Interviewer: Which surface of the target, a MafI family immunity protein from Spirosomataceae, does the antibody Fv cover? These are the starting sequences.

Target: MLQMIMNSLDTDIFDLIFKCSSLGLPEKDSNDARSYLENNERGLAFDTLLTQIYEYDILIDGDIYRQIEAIARELSINAEDYAFITKLIRPNTY

Starting design: VH: QVQLVESGGGLVKPGGSLRLSCAASGFTFSNSWMSWVRQAPGKGLEWVGRIKNKADGYTTDYAAPVKGRFTFSRDDSKNTLYLQMSSLKTEDTALYYCTTAEEDEDEPRGYTIYWGQGTLVTVSS VL: DIQMTQSPSSLSASVGDRVTITCRASQSIVDLLNWYQQKPGKAPKFLIYAASNLAGGVPSRFRGSGSGTDFTLTISSLQPEDFATYYCQQVFYLPLTFGQGTKVEIK

Folding the sequences together gives this model.
Amino acid sequence: MLQMIMNSLDTDIFDLIFKCSSLGLPEKDSNDARSYLENNERGLAFDTLLTQIYEYDILIDGDIYRQIEAIARELSINAEDYAFITKLIRPNTY
Amino acid sequence: QVQLVESGGGLVKPGGSLRLSCAASGFTFSNSWMSWVRQAPGKGLEWVGRIKNKADGYTTDYAAPVKGRFTFSRDDSKNTLYLQMSSLKTEDTALYYCTTAEEDEDEPRGYTIYWGQGTLVTVSS
Amino acid sequence: DIQMTQSPSSLSASVGDRVTITCRASQSIVDLLNWYQQKPGKAPKFLIYAASNLAGGVPSRFRGSGSGTDFTLTISSLQPEDFATYYCQQVFYLPLTFGQGTKVEIK
């Protein structure tokens, strides 16, 4: 899938997957999320990604959390449905 | 047992310079982010800034009142954190603490914040 | 910068009293709030992380609660060793910011 023909939401989700992979999400899970997105399953890609970073305890910073909030808004996902992600936010002390 | 011991405080005139050290032991210093917090006599706590570990590029963040005047550094081979202060002002008079966080082994996502006992900097004409 | 406002600034209480201290953030910090205890001449002691989790060795009479902007520290039955100044600190945004402190004094 070429980046030049993707809409901004697809680009944002691919970027989030890349950041999570760089933070240690296993390649299998990153590839699964990418595959859903390549097949126009944006909601499933996002939900799979969030579930897997939680399962693997992948800590995120405030910028990534804001990216998650923005994507969730674009997908019309209620804050309650991804609130579990707040446990992954790395405090600015470590 | 985690220990943080600050040193290098003293009396200095406005416009002067001073270098503080924080000797660390009891944890893997090279994996930790380190912070400075200060407390003016009779006042509350004020965050001064922090320096990240090697894995996070040793990047630094400073509170606005000290930005451009204070420089953090660290020597992972000596388990030592440094604070170089320059252009000191009377409002920099404070007890300076170094701090760090250590993740708890037994509590998921738990951590403990450790403090040194502080070193006093007095900036007076 | 995130302002952290503690209330009250000071209070007087007797051993055995229930004490409640509040901390309000000028905008949401989720639950990324620490509490510290400081006695005169001593370094701060870490009490609570993530608003409600007791640090190791902290007595169960201490309880933290809240999320978003409004947080409380409660001491269910005040002991002689609890007379100290208490600080909240948000750790979500840079710069990290403390509340101004709440002094708990013996009545």
């Amino acid at each position: 899938m070429l980046q030049m023909i993707m809409n901004s939401l697809d680009t944002d989700i691919f970027d989030l997957i890349f950041k999570c992979s760089s933070l240690g999400l296993p390649e299998k899970d990153s590839n699964d999320a990418r595959s859903y997105l390549e097949n126009n399953e944006r909601g499933l890609a996002f939900d799979t990604l969030l579930t897997q970073i939680y399962e693997y305890d992948i800590l995120i910073d405030g910028d990534i959390y804001r990216q998650i909030e923005a994507i969730a808004r674009e997908l019309s996902i209620n804050a309650e449905d991804y609130a579990f992600i707040t446990k992954l936010i790395r405090p600015n002390t470590y | 047992q985690v220990q943080l011991v600050e040193s290098g405080g003293g009396l200095v005139k406005p416009g002067g310079s001073l270098r503080l050290s924080c000797a660390a032991s009891g944890f893997t210093f090279s994996n930790s982010w380190m912070s400075w917090v200060r407390q003016a006599p009779g006042k509350g706590l004020e965050w001064v800034g922090r320096i990240k570990n090697k894995a996070d590029g040793y990047t630094t963040d400073y509170a606005a009142p000290v930005k451009g005047r204070f420089t953090f550094s660290r020597d992972d081979s000596k388990n030592t954190l440094y604070l170089q202060m320059s252009s000191l002002k009377t409002e920099d008079t404070a007890l300076y603490y170094c701090t760090t966080a250590e993740e708890d082994e037994d509590e998921p996502r738990g951590y403990t914040i450790y403090w040194g006992q502080g070193t006093l900097v007095t900036v007076s004409s | 910068d995130i302002q952290m406002t503690q209330s009250p600034s000071s209070l007087s209480a007797s051993v055995g009293d229930r004490v409640t201290i509040t901390c309000r953030a000028s905008q949401s910090i989720v639950d990324l709030l620490n509490w510290y205890q400081q006695k005169p001449g001593k370094a701060p002691k870490f009490l609570i992380y993530a608003a409600s989790n007791l640090a190791g060795g902290v007595p169960s009479r201490f309880r933290g609660s809240g999320s978003g902007t409004d947080f409380t520290l409660t001491i269910s039955s005040l002991q002689p060793e609890d007379f100290a100044t208490y600080y909240c600190q948000q750790v979500f945004y840079l710069p990290l910011t403390f509340g101004q402190g709440t002094k708990v004094e013996i009545k």

Designer: Mainly the C-terminal tail, I89 to Y94, and nearby helical residues such as G62 and T86. HC and LC mark the binder's heavy and light chains, each numbered sequentially, and residues without a prefix are the target's. Every structure and binding outcome here is computed, not measured. Each mutant is built on and compared with the working design, the best so far.

Interviewer: What happens with HC I113L, LC V30D and LC V91K?

Designer: Computed binding goes down sharply, and no reliable pose emerges. Originally HC I113 touches T93, LC V30 lies against T86 and I89, and LC V91 meets P91 and T93 while pairing backbones with N92. Burying new charges is probably costly, though the edits cannot be separated here.

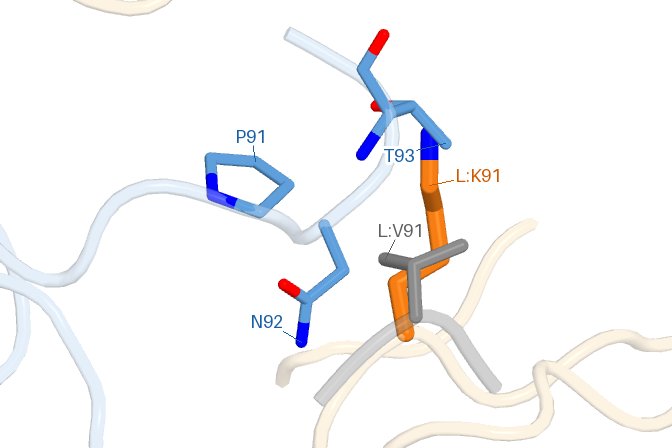
LC V91K is overlaid on the earlier pose near P91, N92 and T93, with the old side chain gray, the new orange and target residues blue. These views use one predicted model apiece and draw its polar contacts as dashes; the text counts only contacts that most of the models share.

Interviewer: And LC V30D alone?

Designer: It is expected to hurt badly, again leaving no dependable pose. Aspartate in CDR-L1 likely pays to shed water beside T86 and I89, which offer no opposite charge.

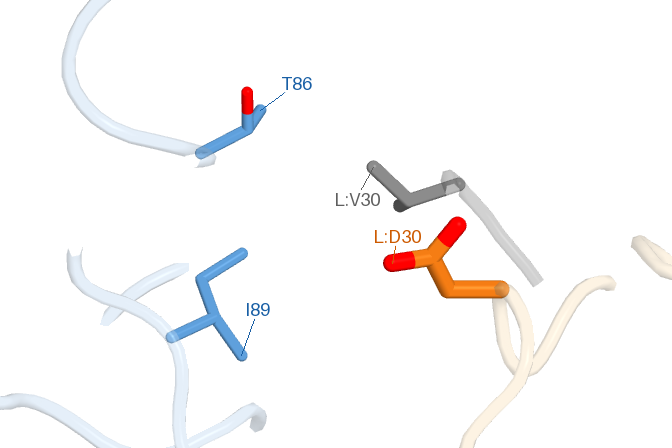
LC V30D is shown with T86 and I89.

Interviewer: How about HC R50Y, HC Y111W and LC L94F?

Designer: Computed binding goes down. HC R50's hydrogen bonds to N92 vanish, as does HC Y111's contact with P91 and Y94, and neither replacement finds a lasting partner. LC F94 reaches P91 as well as N92, but the binder moves, perhaps to accommodate the bulky rings.

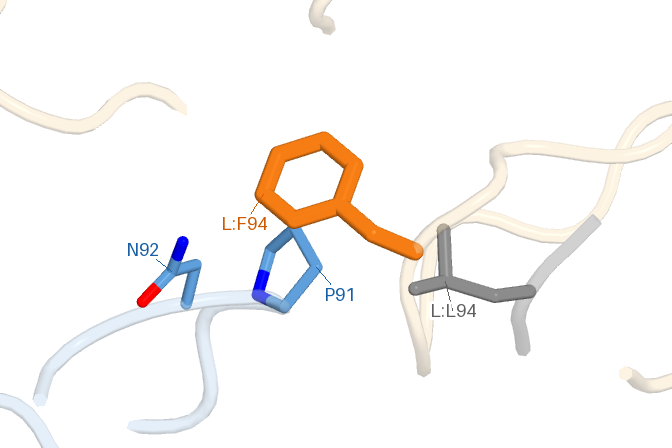
LC L94F appears beside P91 and N92.

Interviewer: What about HC A101W and HC R109V, in CDR-H3?

Designer: They are expected to hurt greatly, and the complex cannot be placed with confidence. Tryptophan may not fit where alanine nestles against T93 and Y94. Valine also cannot reproduce arginine's salt bridge to D57 or its hydrogen bond to the K87 backbone.

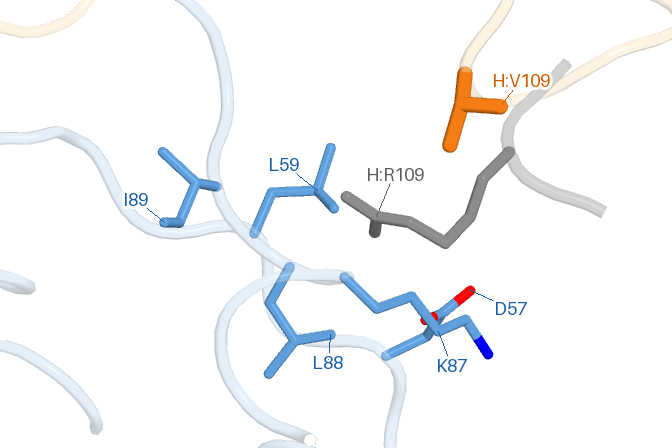
HC R109V is drawn with D57, K87 and neighbouring target residues.

Interviewer: Take HC D56E with LC Y93Q.

Designer: Computed binding goes up, and this becomes the working design. The longer acid in CDR-H2 keeps the salt bridge to R90, while glutamine, like tyrosine, only grazes R66 and N92. Elsewhere, LC Q27 and the LC S28 backbone gain hydrogen bonds to R66, and LC F92 reaches Y65, though HC R50 loses its bond to the N92 backbone. Closer seating on that helix may explain the gain, which neither edit can claim alone.

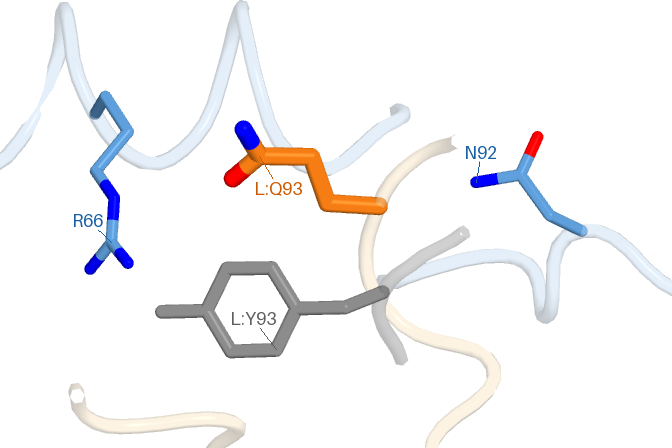
LC Y93Q is shown near R66 and N92.

Interviewer: What do HC E103L and LC L96Y do?

Designer: They send computed binding far down. HC L103 meets R90 where glutamate met Y94, and LC Y96, like the leucine before it, hardly engages the target. The binder repositions, and R90 loses both HC W33 and its salt bridge to HC E56, plausibly the real cost.

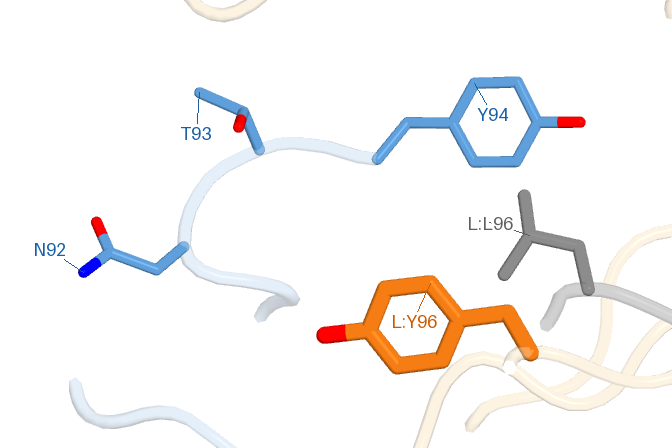
LC L96Y appears with N92, T93 and Y94.

Interviewer: And HC E103F, LC Q27G and LC L32Y?

Designer: The combination is expected to hurt. HC F103 retains contact with Y94, and LC Y32 keeps I89 and P91 while adding a hydrogen bond to the I89 backbone. However, glycine gives up LC Q27's bond to R66, and T93 slips away from HC W33 and HC A101. Those losses may outweigh the additions.

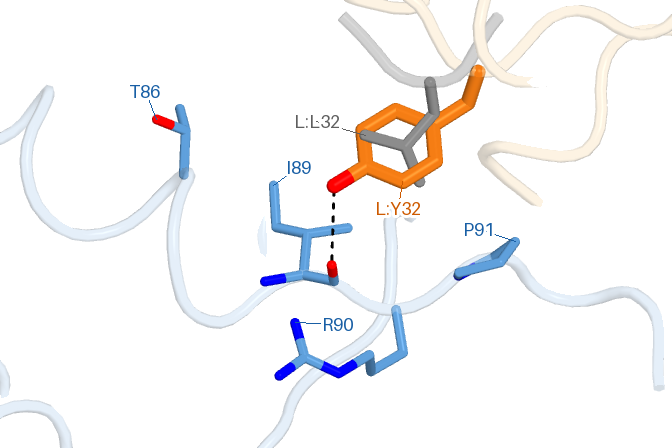
LC L32Y is drawn beside T86, I89, R90 and P91.

Interviewer: How do LC L32V and LC F92M fare?

Designer: Computed binding holds about level, so the working design stays. Valine still covers I89 and P91. Methionine in CDR-L3 keeps G62, Y65, I89 and the backbone bond to N92, losing R66 but pairing backbones with G62. Nonpolar coverage apparently matters more here than an aromatic ring.

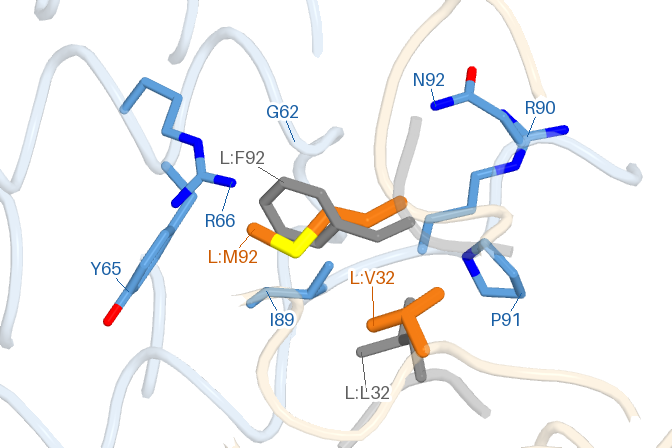
LC F92M and LC L32V are shown with G62, Y65, I89, P91 and N92.

Interviewer: What about HC Y111F with HC I113E?

Designer: Down goes computed binding. Phenylalanine preserves the contacts with P91 and Y94, but glutamate only brushes T93, where isoleucine sat against it. The salt bridge from HC R109 to D57 also disappears. The missing hydroxyl or an unpaired charge could be responsible.

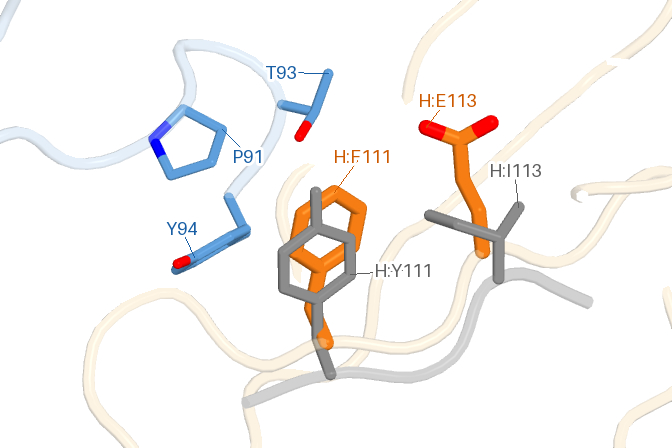
HC Y111F and HC I113E appear near P91, T93 and Y94.

Interviewer: Consider HC W33E and HC Y111L.

Designer: These are expected to hurt severely, with no credible pose remaining. HC W33 in CDR-H1 spans R90, N92, T93 and Y94, a broad surface that glutamate cannot supply. I suspect that loss, but the ring against P91 and Y94 is removed too.

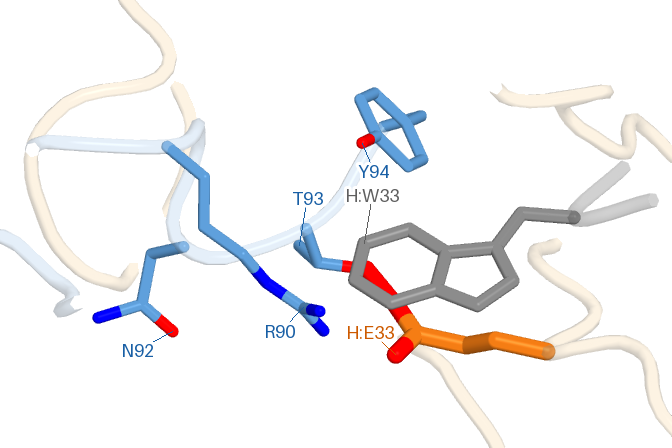
HC W33E is drawn with R90, N92, T93 and Y94.

Interviewer: What does HC I113S do by itself?

Designer: Computed binding scarcely changes, and the edit is not kept. Serine lets go of T93, and HC R109 loses its salt bridge to D57, so both contacts seem dispensable.

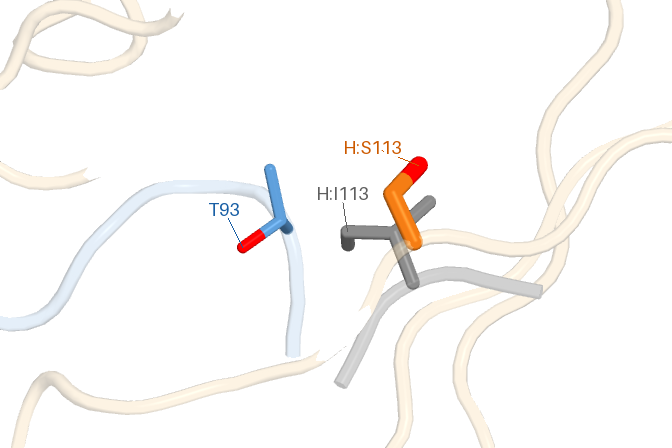
HC I113S is shown with T93.

Interviewer: And LC L32I?

Designer: It is expected to make little difference, leaving the working design as it is. Isoleucine covers I89 and P91 just as leucine does. HC R50 gains hydrogen bonds to N92 and LC V30 leaves Y65, with no clear net effect.

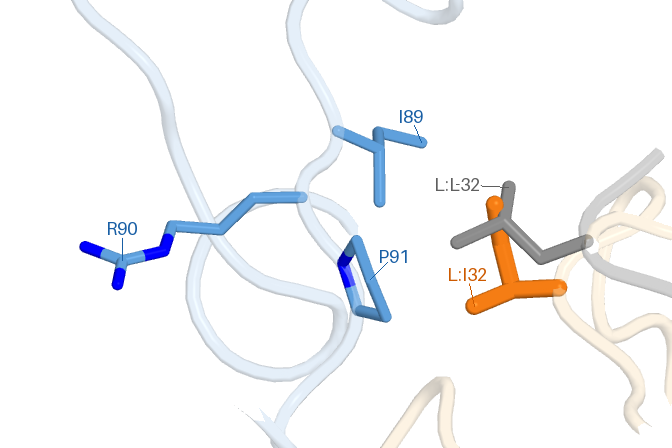
LC L32I appears beside I89, R90 and P91.

Interviewer: How about HC A101G and LC S28K?

Designer: Computed binding stays much the same, so neither carries forward. Glycine trades alanine's contact with T93 for a backbone hydrogen bond to it. LC K28 bonds to R66 through its backbone, as serine does, which may be why the side chain matters little.

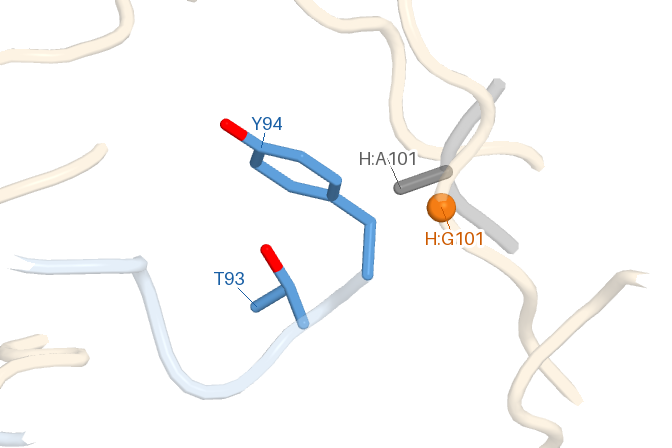
HC A101G is drawn near T93 and Y94.

Interviewer: What comes of HC R109Y, HC Y111F and LC V91N?

Designer: A steep drop in computed binding. HC Y109 keeps the bond to the K87 backbone but loses D57 and L59, and HC F111 holds P91 without Y94. LC N91 retains valine's contacts and adds a hydrogen bond to T93. Meanwhile HC W33 loses N92 and T93, suggesting a looser grip on the tail.

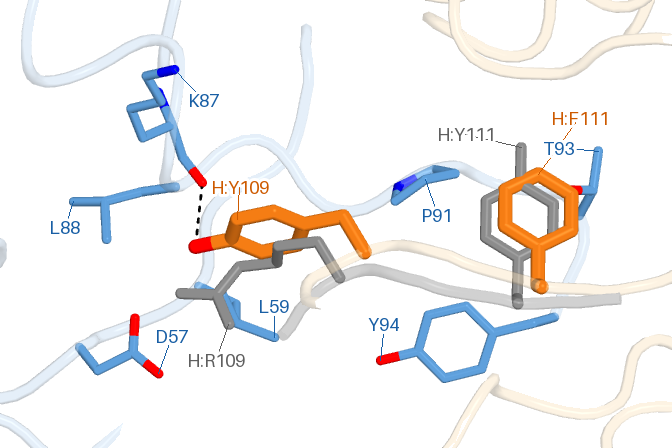
HC R109Y and HC Y111F are shown with D57, L59, K87, P91 and Y94.

Interviewer: And HC R50G, HC E103Q and HC R109L?

Designer: Computed binding is roughly unchanged, and the working design stands. Glycine drops a faint contact with N92, glutamine leaves Y94, and leucine abandons D57, L59 and K87. The binder settles differently, with HC S35, HC W47 and HC K52 now against Y94. That may compensate for HC W33 losing R90, N92 and T93, so this says little about the original pose.

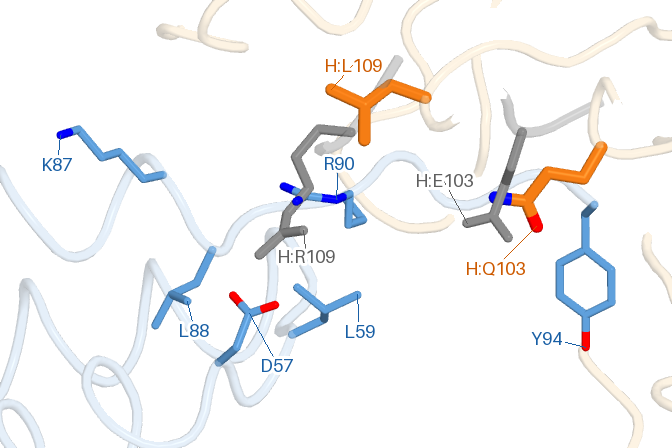
HC R109L and HC E103Q appear with D57, K87, R90 and Y94.

Interviewer: What about LC Q93V?

Designer: This edit is expected to help, and it joins the working design. Where glutamine only skims R66 and N92, valine rests against G62 and R66. Neighbouring LC F92 gains a backbone bond to G62, and HC R50 bonds to N92, although the D57 salt bridge goes. A compact, branched side chain seems to fit this helix better than glutamine or the original tyrosine.

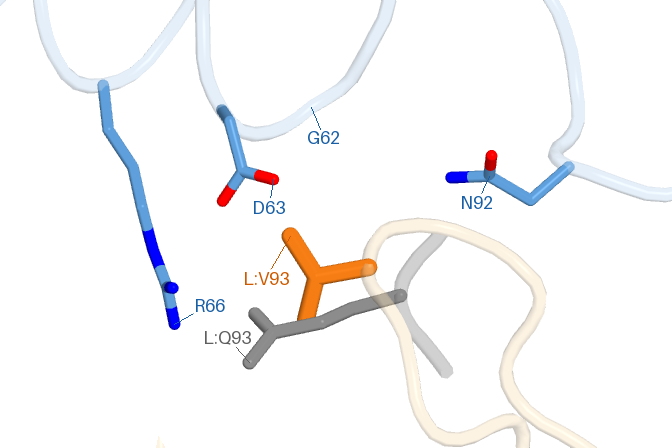
LC Q93V is drawn with G62, D63, R66 and N92.

Interviewer: How do HC Y111E, HC I113L and LC V30L turn out?

Designer: Computed binding goes up, making this the working design. HC E111 keeps tyrosine's contacts with P91 and Y94 and adds a hydrogen bond to T93. HC L113 releases T93, and LC L30 leaves Y65 and T86, just grazing I89. HC R109 now reaches P91 and the T86 backbone, and the LC L94 backbone bonds to D63. Glutamate's new bond is a plausible contributor, but its effect is not isolated.

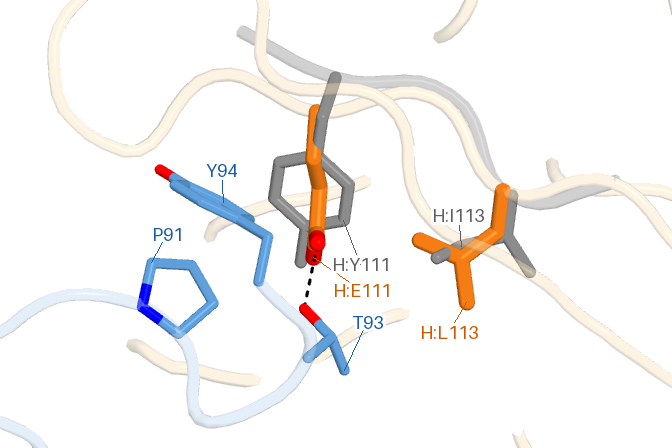
HC Y111E and HC I113L are shown near P91, T93 and Y94, with the old binder overlaid on the new pose.

Interviewer: And LC L94F on its own?

Designer: It is expected to hurt considerably. The backbone bond to D63 survives, but leucine's contact with N92 is lost. HC W33 also loses R90, and HC R109 its bond to T86. The ring may disturb how the tail sits, consistent with the displaced binder in the earlier mutant carrying it.

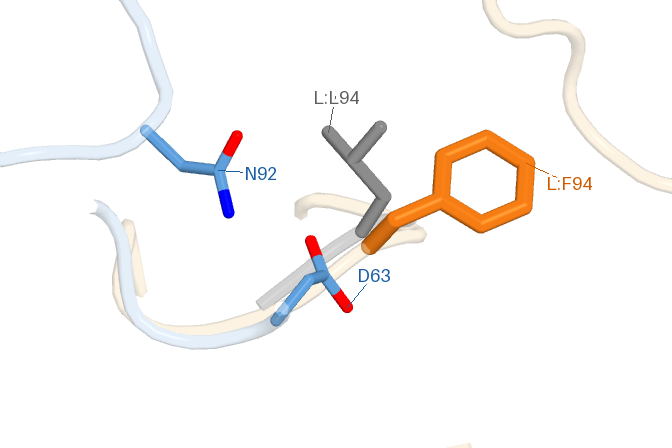
LC L94F appears beside D63 and N92.

Interviewer: Which design is best overall?

Designer: The one carrying HC D56E, HC Y111E, HC I113L, LC V30L and LC Y93V, the last reached by way of glutamine. Its predicted binding is far better than the starting design's, with a confidently modelled interface.

Final design: VH: QVQLVESGGGLVKPGGSLRLSCAASGFTFSNSWMSWVRQAPGKGLEWVGRIKNKAEGYTTDYAAPVKGRFTFSRDDSKNTLYLQMSSLKTEDTALYYCTTAEEDEDEPRGETLYWGQGTLVTVSS VL: DIQMTQSPSSLSASVGDRVTITCRASQSILDLLNWYQQKPGKAPKFLIYAASNLAGGVPSRFRGSGSGTDFTLTISSLQPEDFATYYCQQVFVLPLTFGQGTKVEIK

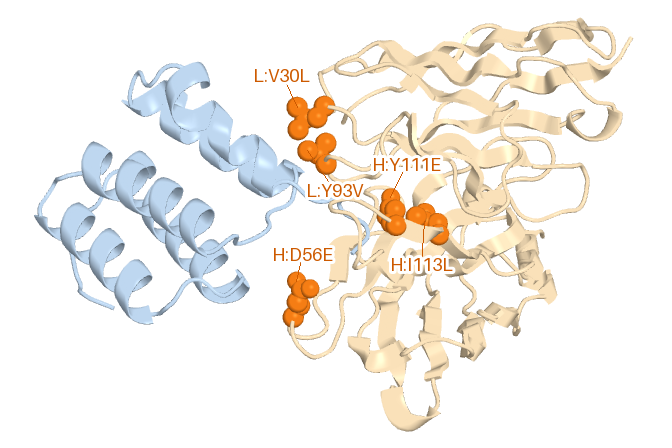
The whole final complex shows the target in pale blue, the binder in pale orange and side chains that differ from the start as orange spheres.

Interviewer: So what does this target want from a binder?

Designer: The predictions favor holding the tail from both chains. That means the broad ring of HC W33 against R90, T93 and Y94, an acid at HC 56 for R90, and a small residue at HC 101. Glutamate at HC 111 can cover P91 and Y94 while bonding to T93. N92 takes hydrogen bonds from HC R50 and the backbones of LC V91 and LC F92, with leucine at LC 94 alongside. On the helix, they favor compact valine at LC 93 against G62 and R66. Aliphatic residues suit LC 32 near P91, while contact from HC 113 and the D57 salt bridge appear optional.

The clearest things to avoid are aspartate at LC 30 and phenylalanine at LC 94, each expected to hurt badly alone. Bulk at HC 101 or LC 96, lysine at LC 91 and loss of HC W33 also look unfavorable, though that evidence comes only from combined edits.